# Nanobody mutations at an acidic site on a Pcc1-like subunit

A surface crowded with carboxylates poses a chemical problem: a binder must compensate for the water it displaces from them while fitting the small nonpolar patches in between. The site examined here, on the KEOPS complex Pcc1-like subunit from Haloferacaceae, was such a surface. All structures were predicted and all binding outcomes inferred from them, with nothing measured.

Target sequence: MYLSHPVRRMRDDPLDDEVAELRVEPADDDARAALETRVESLGGSLERELRFGGVVVSLAESAVTDLCELDGIERIETVDTLGY

Starting nanobody: QVQLVESVGGLVQPGDSLRLSCAASGPKVPILTMAWFRQVPGKEREFVSHIIGRRSTNYADSVEGRFTISRDSAKRTVYLQMNTLAPEDTAAYYCAASTQIQRRSRINEDGFSWGQGTLVTVSS

Backbone model:
Amino acid sequence: MYLSHPVRRMRDDPLDDEVAELRVEPADDDARAALETRVESLGGSLERELRFGGVVVSLAESAVTDLCELDGIERIETVDTLGY
Amino acid sequence: QVQLVESVGGLVQPGDSLRLSCAASGPKVPILTMAWFRQVPGKEREFVSHIIGRRSTNYADSVEGRFTISRDSAKRTVYLQMNTLAPEDTAAYYCAASTQIQRRSRINEDGFSWGQGTLVTVSS
Repeated sequence: MYLSHPVRRMRDDPLDDEVAELRVEPADDDARAALETRVESLGGSLERELRFGGVVVSLAESAVTDLCELDGIERIETVDTLGY
Repeated sequence: QVQLVESVGGLVQPGDSLRLSCAASGPKVPILTMAWFRQVPGKEREFVSHIIGRRSTNYADSVEGRFTISRDSAKRTVYLQMNTLAPEDTAAYYCAASTQIQRRSRINEDGFSWGQGTLVTVSS
């Protein structure tokens, strides 16, 4: 699983009450379904779908470590959102 | 259950500023969304502003550029700085908080804890 540097910081040293907006690349549809269910159970939000099965999610920084424990995730990285 | 206590509102003149605050107490769970709503008597409660996380803000069109939402996570407090107040801003202002992310386009009001409301009156 690839984790961008900001995601590794969030996993290891989360800020309280802070929200991460993350691009996540599941390996297949089963992993995607598990990802979406886990994000909702953590109080997060599915923001949008990307081409080729990727998704953008938002969740507490304190929940990123739980996300990193999912099976079937290939990549997690922060979204680069200029002007927002 | 998270409990919310708003500051005292006030009576002000058009063009004045007022700052509201709202402090959360109770369980020390992360609060992911803090928001302000308002209600004119006899009308539906309307969205004013929210902050998601520590810095992701959104505003109703009627207040954008005049109102600023902010939070202090250490004090578990949300603020609403209201500038250039007009008689149309007269309402009961409600603080709200959620342990879930509540985007403006997908707000679920049942997912919020609510304050008691505080009256802001802008004289005409």

Numbering is sequential along each chain, and residues belong to the nanobody unless marked as the target's. Each variant was made from and compared with the running best, initially the starting nanobody.

## Ile31Thr, Gly53Lys, Arg54Ile and Ile101Val

This variant carried threonine in place of Ile31, lysine in place of Gly53, isoleucine in place of Arg54 and valine in place of Ile101. Predicted binding was diminished, and the starting design was retained. Arg54 in CDR2 had hydrogen-bonded to target Asp16 and Glu18, and isoleucine would seem a poor partner for that acidic loop. The variant could not be placed reliably, however, and no single mutation could be blamed.

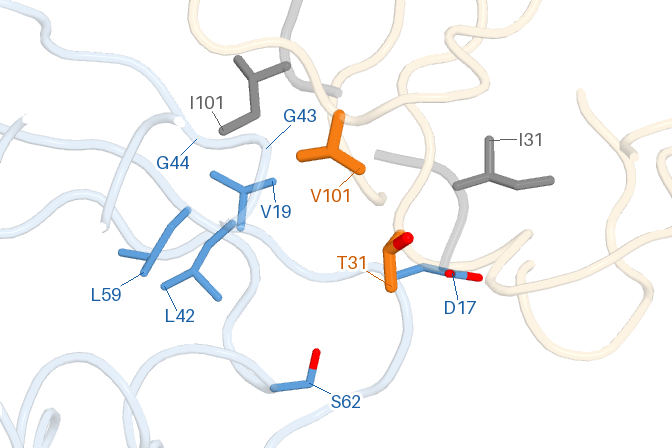
Ile101Val and Ile31Thr overlaid on the earlier pose near target Asp17, Val19 and Gly43, with old side chains gray, new ones orange and target residues blue. Each close-up shows one of several predicted models, with close polar atoms joined by dashes; a bond that most other predictions lack is treated as absent in the text.

## Pro30Asp and Arg106Tyr

With aspartate in place of Pro30 and tyrosine in place of Arg106, the predicted effect on binding was highly favorable, and both were carried forward. Pro30 in CDR1 had only grazed the target. Asp30 lay against target Asp17 and hydrogen-bonded to its backbone and to target Ser62, perhaps outweighing repulsion from target Asp16 and Asp17. In CDR3, Arg106 had made marginal contact and Tyr106 made none that persisted. The two contributions were not separated.

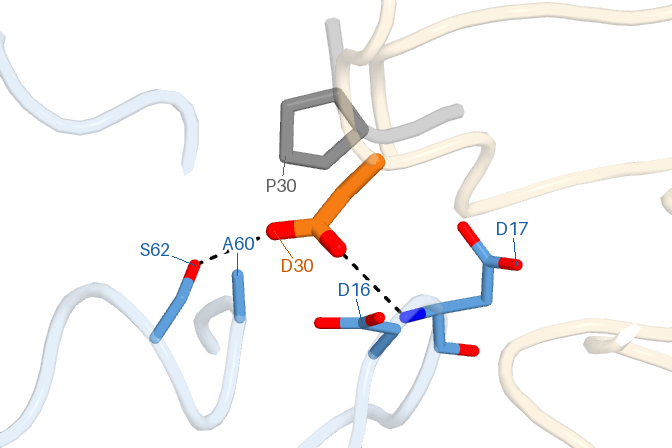
Pro30Asp beside target Asp16, Asp17 and Ser62.

## Asp30Gln

With glutamine in place of Asp30, predicted binding was weaker, so aspartate stayed. Glutamine kept the hydrogen bonds and removed the like-charge pairing, but framework Arg71 no longer rested against target Asp17. Relieving an apparent repulsion was thus no help, possibly because the longer side chain disturbed neighboring packing.

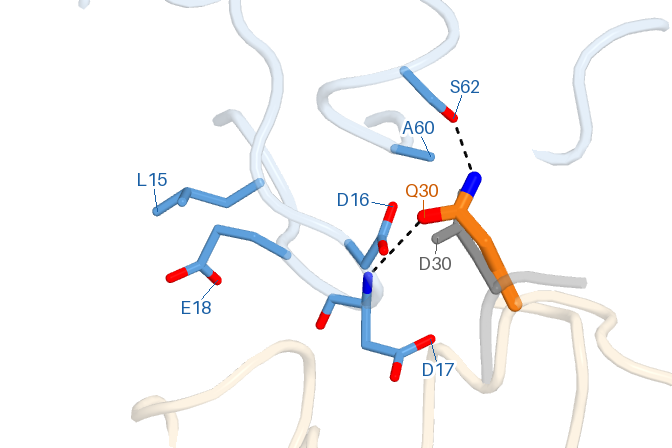
Asp30Gln beside target Asp16, Asp17 and Ser62.

## Asp30His, Gly53Ser, Arg54Gly and Arg103Tyr

Histidine in place of Asp30, serine in place of Gly53, glycine in place of Arg54 and tyrosine in place of Arg103 gave a large loss of predicted affinity. No dependable complex emerged. Arg54 had packed against target Leu15 and Glu18, and Arg103 in CDR3 had formed a salt bridge with target Glu47, so removing both cations plausibly contributed.

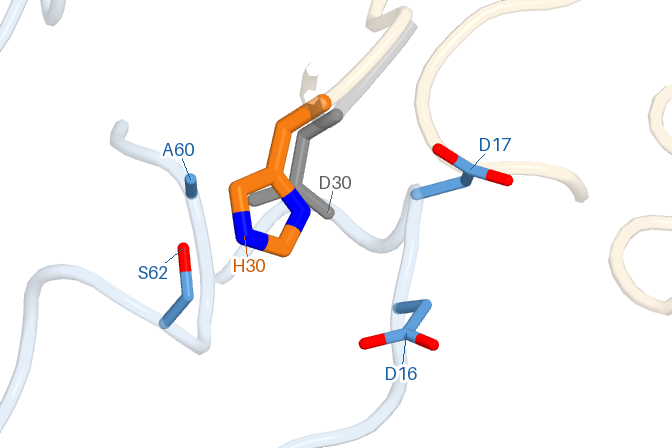
Asp30His overlaid on the earlier pose near target Asp17 and Ser62.

## Ile31Arg

Arginine in place of Ile31 was examined alone, and it greatly diminished predicted binding. Ile31 in CDR1 had bonded to target Asp17 through its backbone, which arginine could also supply, so that contact did not explain the result. The variant lacked a credible pose, and local crowding was one possible cause.

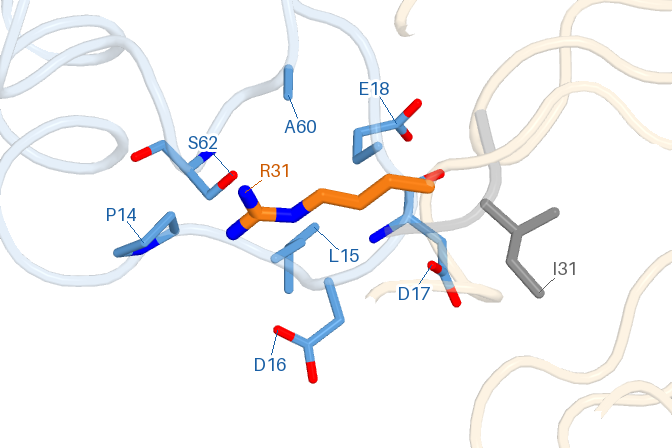
Ile31Arg overlaid on the earlier pose near target Asp16, Asp17 and Glu18.

## Asp30Pro, Ile101Val, Arg104Leu and Gly111Glu

For proline in place of Asp30, valine in place of Ile101, leucine in place of Arg104 and glutamate in place of Gly111, the computed effect was unfavorable. Proline gave up the hydrogen bonds to target Asp17 and Ser62. Val101 still touched target Val19 but traded packing against target Ser58 for a backbone bond to target Gly43, while positions 104 and 111 stayed out of contact. Gln100 and Tyr106 gained contacts, apparently too little compensation.

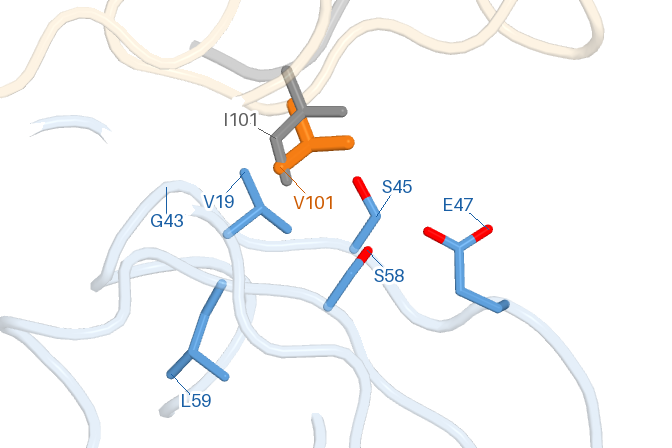
Ile101Val beside target Val19, Gly43 and Ser58.

## Asp30Asn and Ile31Ser

With asparagine in place of Asp30 and serine in place of Ile31, modelled binding was much weaker. Both original residues had bonded to target Asp17, and the variant had no well-defined placement. Asparagine nearly matches aspartate in shape, so the lost charge, the lost nonpolar bulk at 31, or both may have mattered.

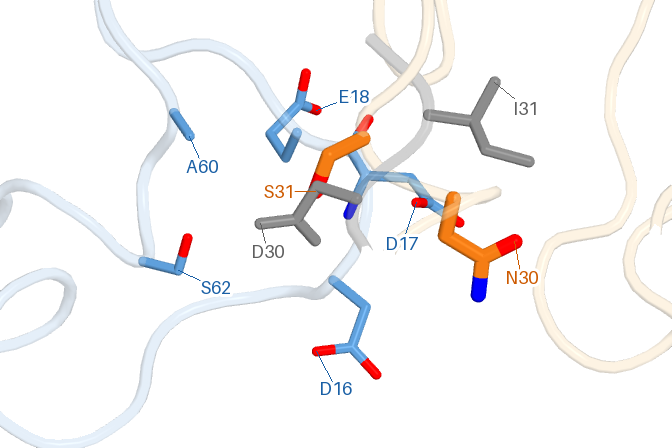
Asp30Asn and Ile31Ser overlaid on the earlier pose near target Asp17 and Ser62.

## Leu32Val, Gly53Arg, Arg54His and Ile101Ser

Valine in place of Leu32, arginine in place of Gly53, histidine in place of Arg54 and serine in place of Ile101 produced a steep loss of predicted affinity. Leu32 and Ile101 had both covered target Val19, and smaller side chains probably left it less well shielded. Without a trustworthy structure, this could not be separated from the CDR2 mutations.

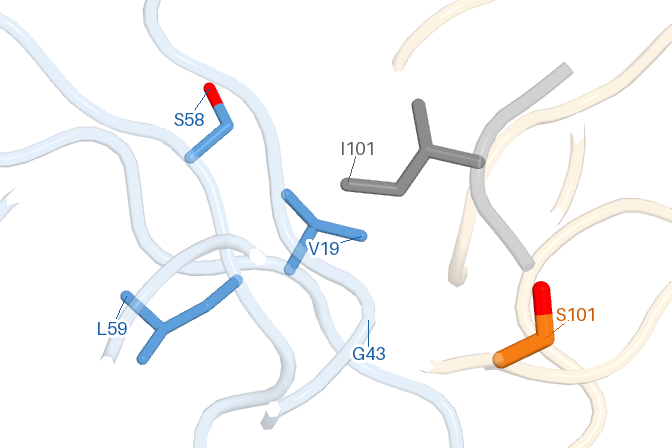
Ile101Ser overlaid on the earlier pose near target Val19 and Ser58.

## Asp30Arg, Gly53Pro, Arg54Tyr and Arg103Lys

This variant combined arginine in place of Asp30, proline in place of Gly53, tyrosine in place of Arg54 and lysine in place of Arg103. Predicted binding was sharply diminished, and the pose was uncertain. The mutations replaced partners of both the acidic loop and target Glu47. Lysine preserves charge but has less reach than arginine, and proline may have constrained CDR2.

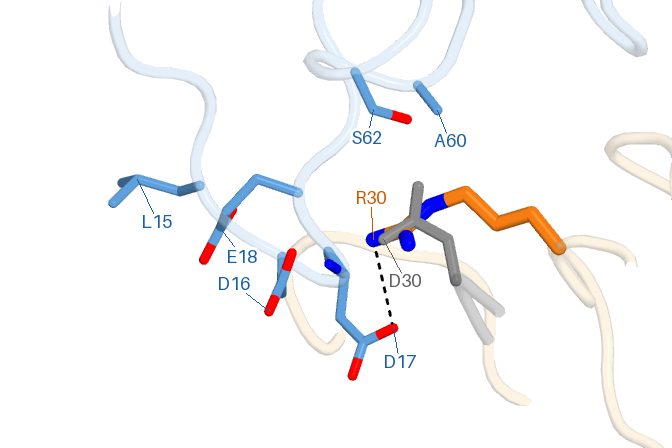
Asp30Arg with target Asp16, Asp17 and Ser62.

## Asp30Ile and Ile101Val

The predicted effect of isoleucine in place of Asp30 and valine in place of Ile101 was strongly unfavorable. No convincing complex was obtained. Isoleucine cannot form side-chain hydrogen bonds near target Asp17 and Ser62, a plausible cause, although the shortening at 101 was not isolated.

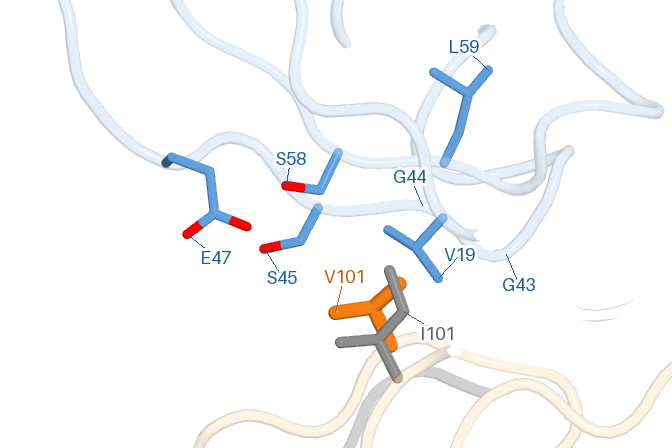
Ile101Val with target Val19, Gly43 and Ser58.

## Leu32Met

With methionine in place of Leu32, predicted binding was far weaker. Leu32 in CDR1 had nestled against target Asp17, Val19 and Ala60, whereas the variant could not be positioned with confidence. Since both residues are hydrophobic, leucine's branched shape seemed to matter. The running best still differed from the start only by Asp30 and Tyr106.

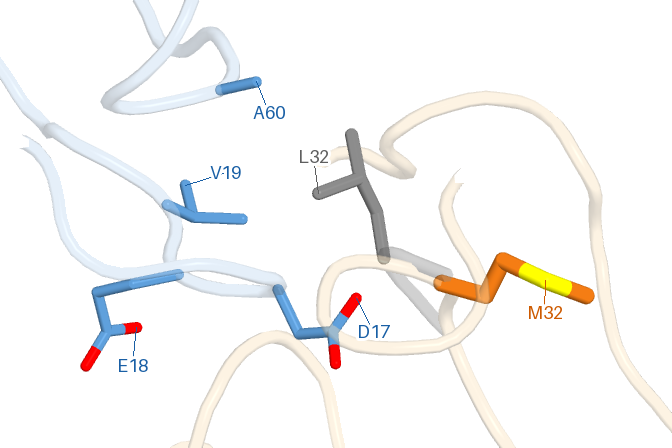
Leu32Met overlaid on the earlier pose near target Val19 and Ala60.

## Ile52Leu, Arg55Ser, Gln100Arg and Ile101Val

Leucine in place of Ile52, serine in place of Arg55, arginine in place of Gln100 and valine in place of Ile101 gave a gain in predicted affinity, and all four entered the running best. Gln100 had lacked a lasting contact, but Arg100 formed a salt bridge with Glu40 on a target helix, bonded to that residue's backbone and lay against target Gly43. Val101 kept the packing against target Val19 and Ser58, added target Gly44 and Ser45, and made a backbone bond to target Gly43. Positions 52 and 55 remained peripheral. The new contacts pointed to CDR3 without establishing which mutation was responsible.

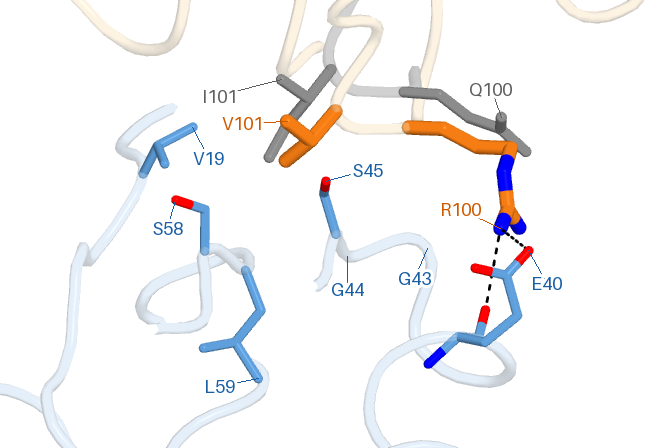
Ile101Val and Gln100Arg beside target Val19, Glu40 and Gly43.

## Gly111Asn

Asparagine in place of Gly111 was examined next. It enhanced predicted binding and was carried forward. Neither residue at this CDR3 position held a contact with the target, but Tyr106 now hydrogen-bonded to target Ser45 and Glu47 and packed against the serine. The benefit was probably indirect, with a less flexible residue favoring a loop shape that presented the tyrosine.

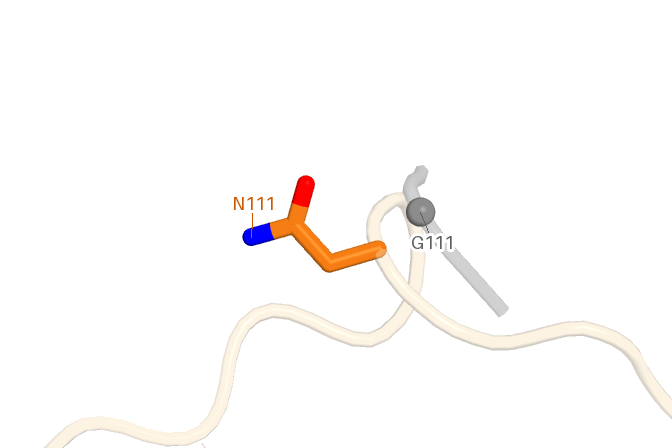
Gly111Asn, with no target residue near enough to draw.

## Leu32Met in the updated background

Methionine in place of Leu32, tried on the new running best, again had a strongly unfavorable predicted effect. Leucine had contacted target Val19 and Ala60, and no reliable pose survived its replacement. The added CDR3 contacts apparently did not relax this shape requirement.

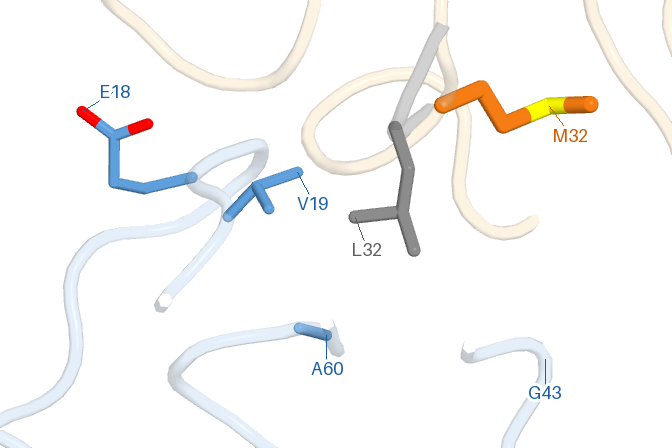
Leu32Met overlaid on the earlier pose near target Val19, Gly43 and Ala60.

## Ile31Val, Leu32Arg, Arg100Tyr and Tyr106Phe

With valine in place of Ile31, arginine in place of Leu32, tyrosine in place of Arg100 and phenylalanine in place of Tyr106, computed binding was much weaker. The geometry was unresolved, but several causes were plausible. A charge replaced the leucine on the nonpolar patch, target Glu40 lost its cationic partner, and position 106 lost its hydrogen-bonding hydroxyl.

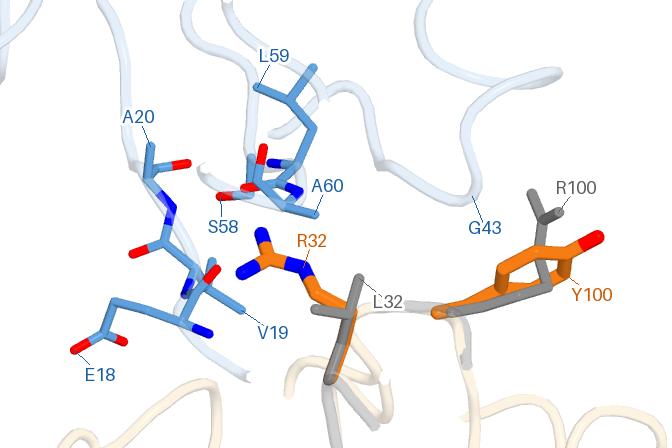
Leu32Arg and Arg100Tyr overlaid on the earlier pose near target Val19, Gly43 and Ala60.

## Asp30Thr and Tyr106Leu

Threonine in place of Asp30 and leucine in place of Tyr106 led to a large loss of predicted affinity. Thr30 still touched target Asp17 but made no hydrogen bonds to the target, and Ile31 lost its backbone bond. Leu106 kept none of the contacts with target Ser45 and Glu47. A new salt bridge from Arg54 to target Asp17, along with some added packing, seemingly could not offset these polar losses.

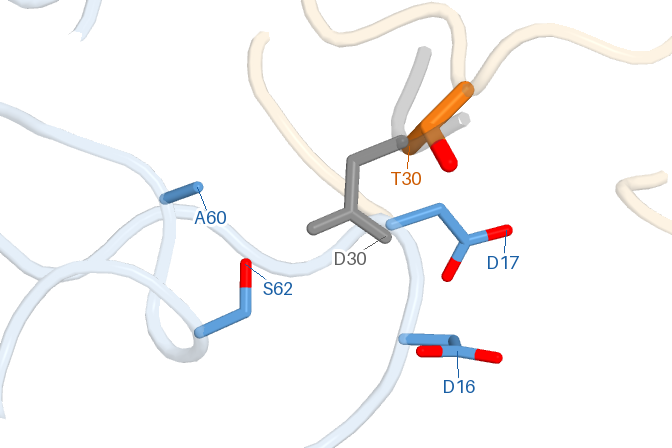
Asp30Thr beside target Asp16, Asp17 and Ser62.

## Ser56Arg and Arg100Lys

Arginine in place of Ser56 was examined with lysine in place of Arg100, and predicted binding was greatly diminished. Position 56 in CDR2, previously unengaged, gained a salt bridge to target Glu21, while Arg103 lost its own bridge to that residue, suggesting competition. Lys100 touched target Gly43 but no longer engaged target Glu40. Hydrogen bonds from Arg103 to target Ser58 and from Tyr106 to target Ser45 also disappeared.

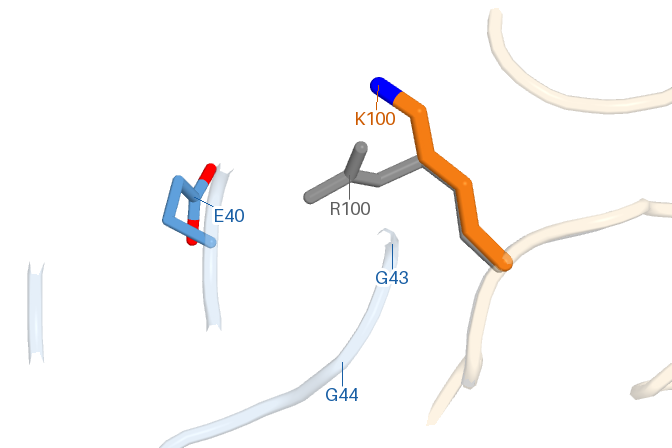
Arg100Lys beside target Glu40, Gly43 and Gly44.

## Gly53Leu, Arg54His, Arg100Thr and Tyr106Ala

For leucine in place of Gly53, histidine in place of Arg54, threonine in place of Arg100 and alanine in place of Tyr106, the modelled effect was highly unfavorable. No secure pose was found. Side chains that had engaged target Asp16, Glu40, Ser45 and Glu47 were removed together, and leucine may have crowded the acidic loop.

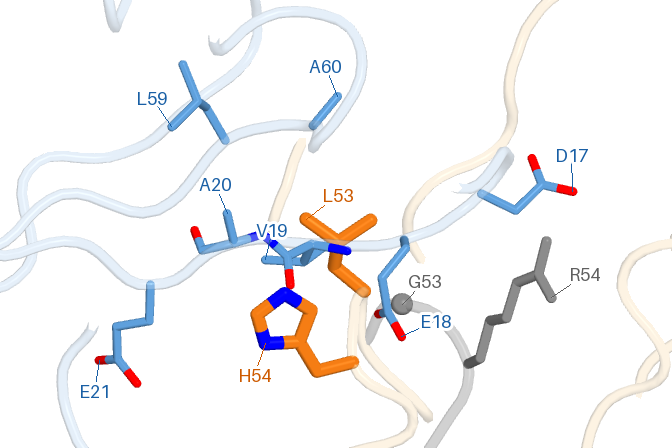
Arg54His and Gly53Leu overlaid on the earlier pose near target Asp17, Glu18 and Val19.

## The resulting design and the preferences of the site

The overall best was the variant that introduced Asn111, which also carried Asp30, Leu52, Ser55, Arg100, Val101 and Tyr106. It was predicted to bind far better than the start, and its interface was modelled with confidence.

Final nanobody: QVQLVESVGGLVQPGDSLRLSCAASGPKVDILTMAWFRQVPGKEREFVSHILGRSSTNYADSVEGRFTISRDSAKRTVYLQMNTLAPEDTAAYYCAASTRVQRRSYINEDNFSWGQGTLVTVSS

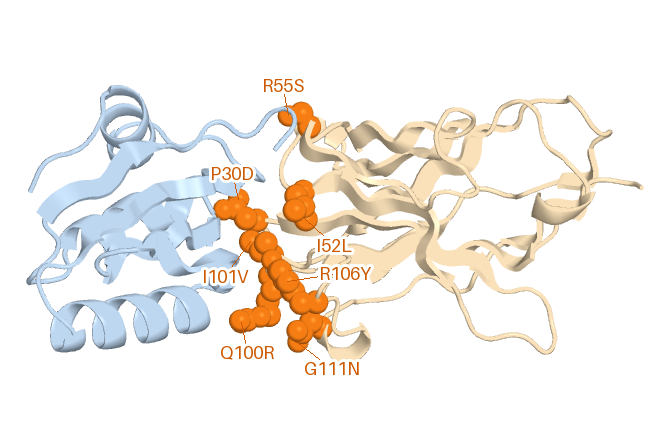
The whole final complex, with the target pale blue, the binder pale orange and side chains that differ from the start as orange spheres.

At the target's acidic loop, the predictions favored hydrogen bonding from Asp30 despite its charge, together with Ile31, Arg54 and framework Arg71 and Ser73. Around target Val19 and Ala60 they favored branched aliphatic side chains, namely Leu32 and Val101. In CDR3 they favored Arg100 facing target Glu40, Arg103 facing target Glu21 and Glu47, and Tyr106 bonding to target Ser45 and Glu47, apparently supported by Asn111.

Single mutations argued against glutamine at 30, arginine at 31 and methionine at 32. Replacing Gly53, Arg54, Arg100, Arg103 or Tyr106 was also disfavored, although only combinations were tested. Overall, the predictions favored arginines placed to reach particular carboxylates over positive charge added merely because the target was acidic.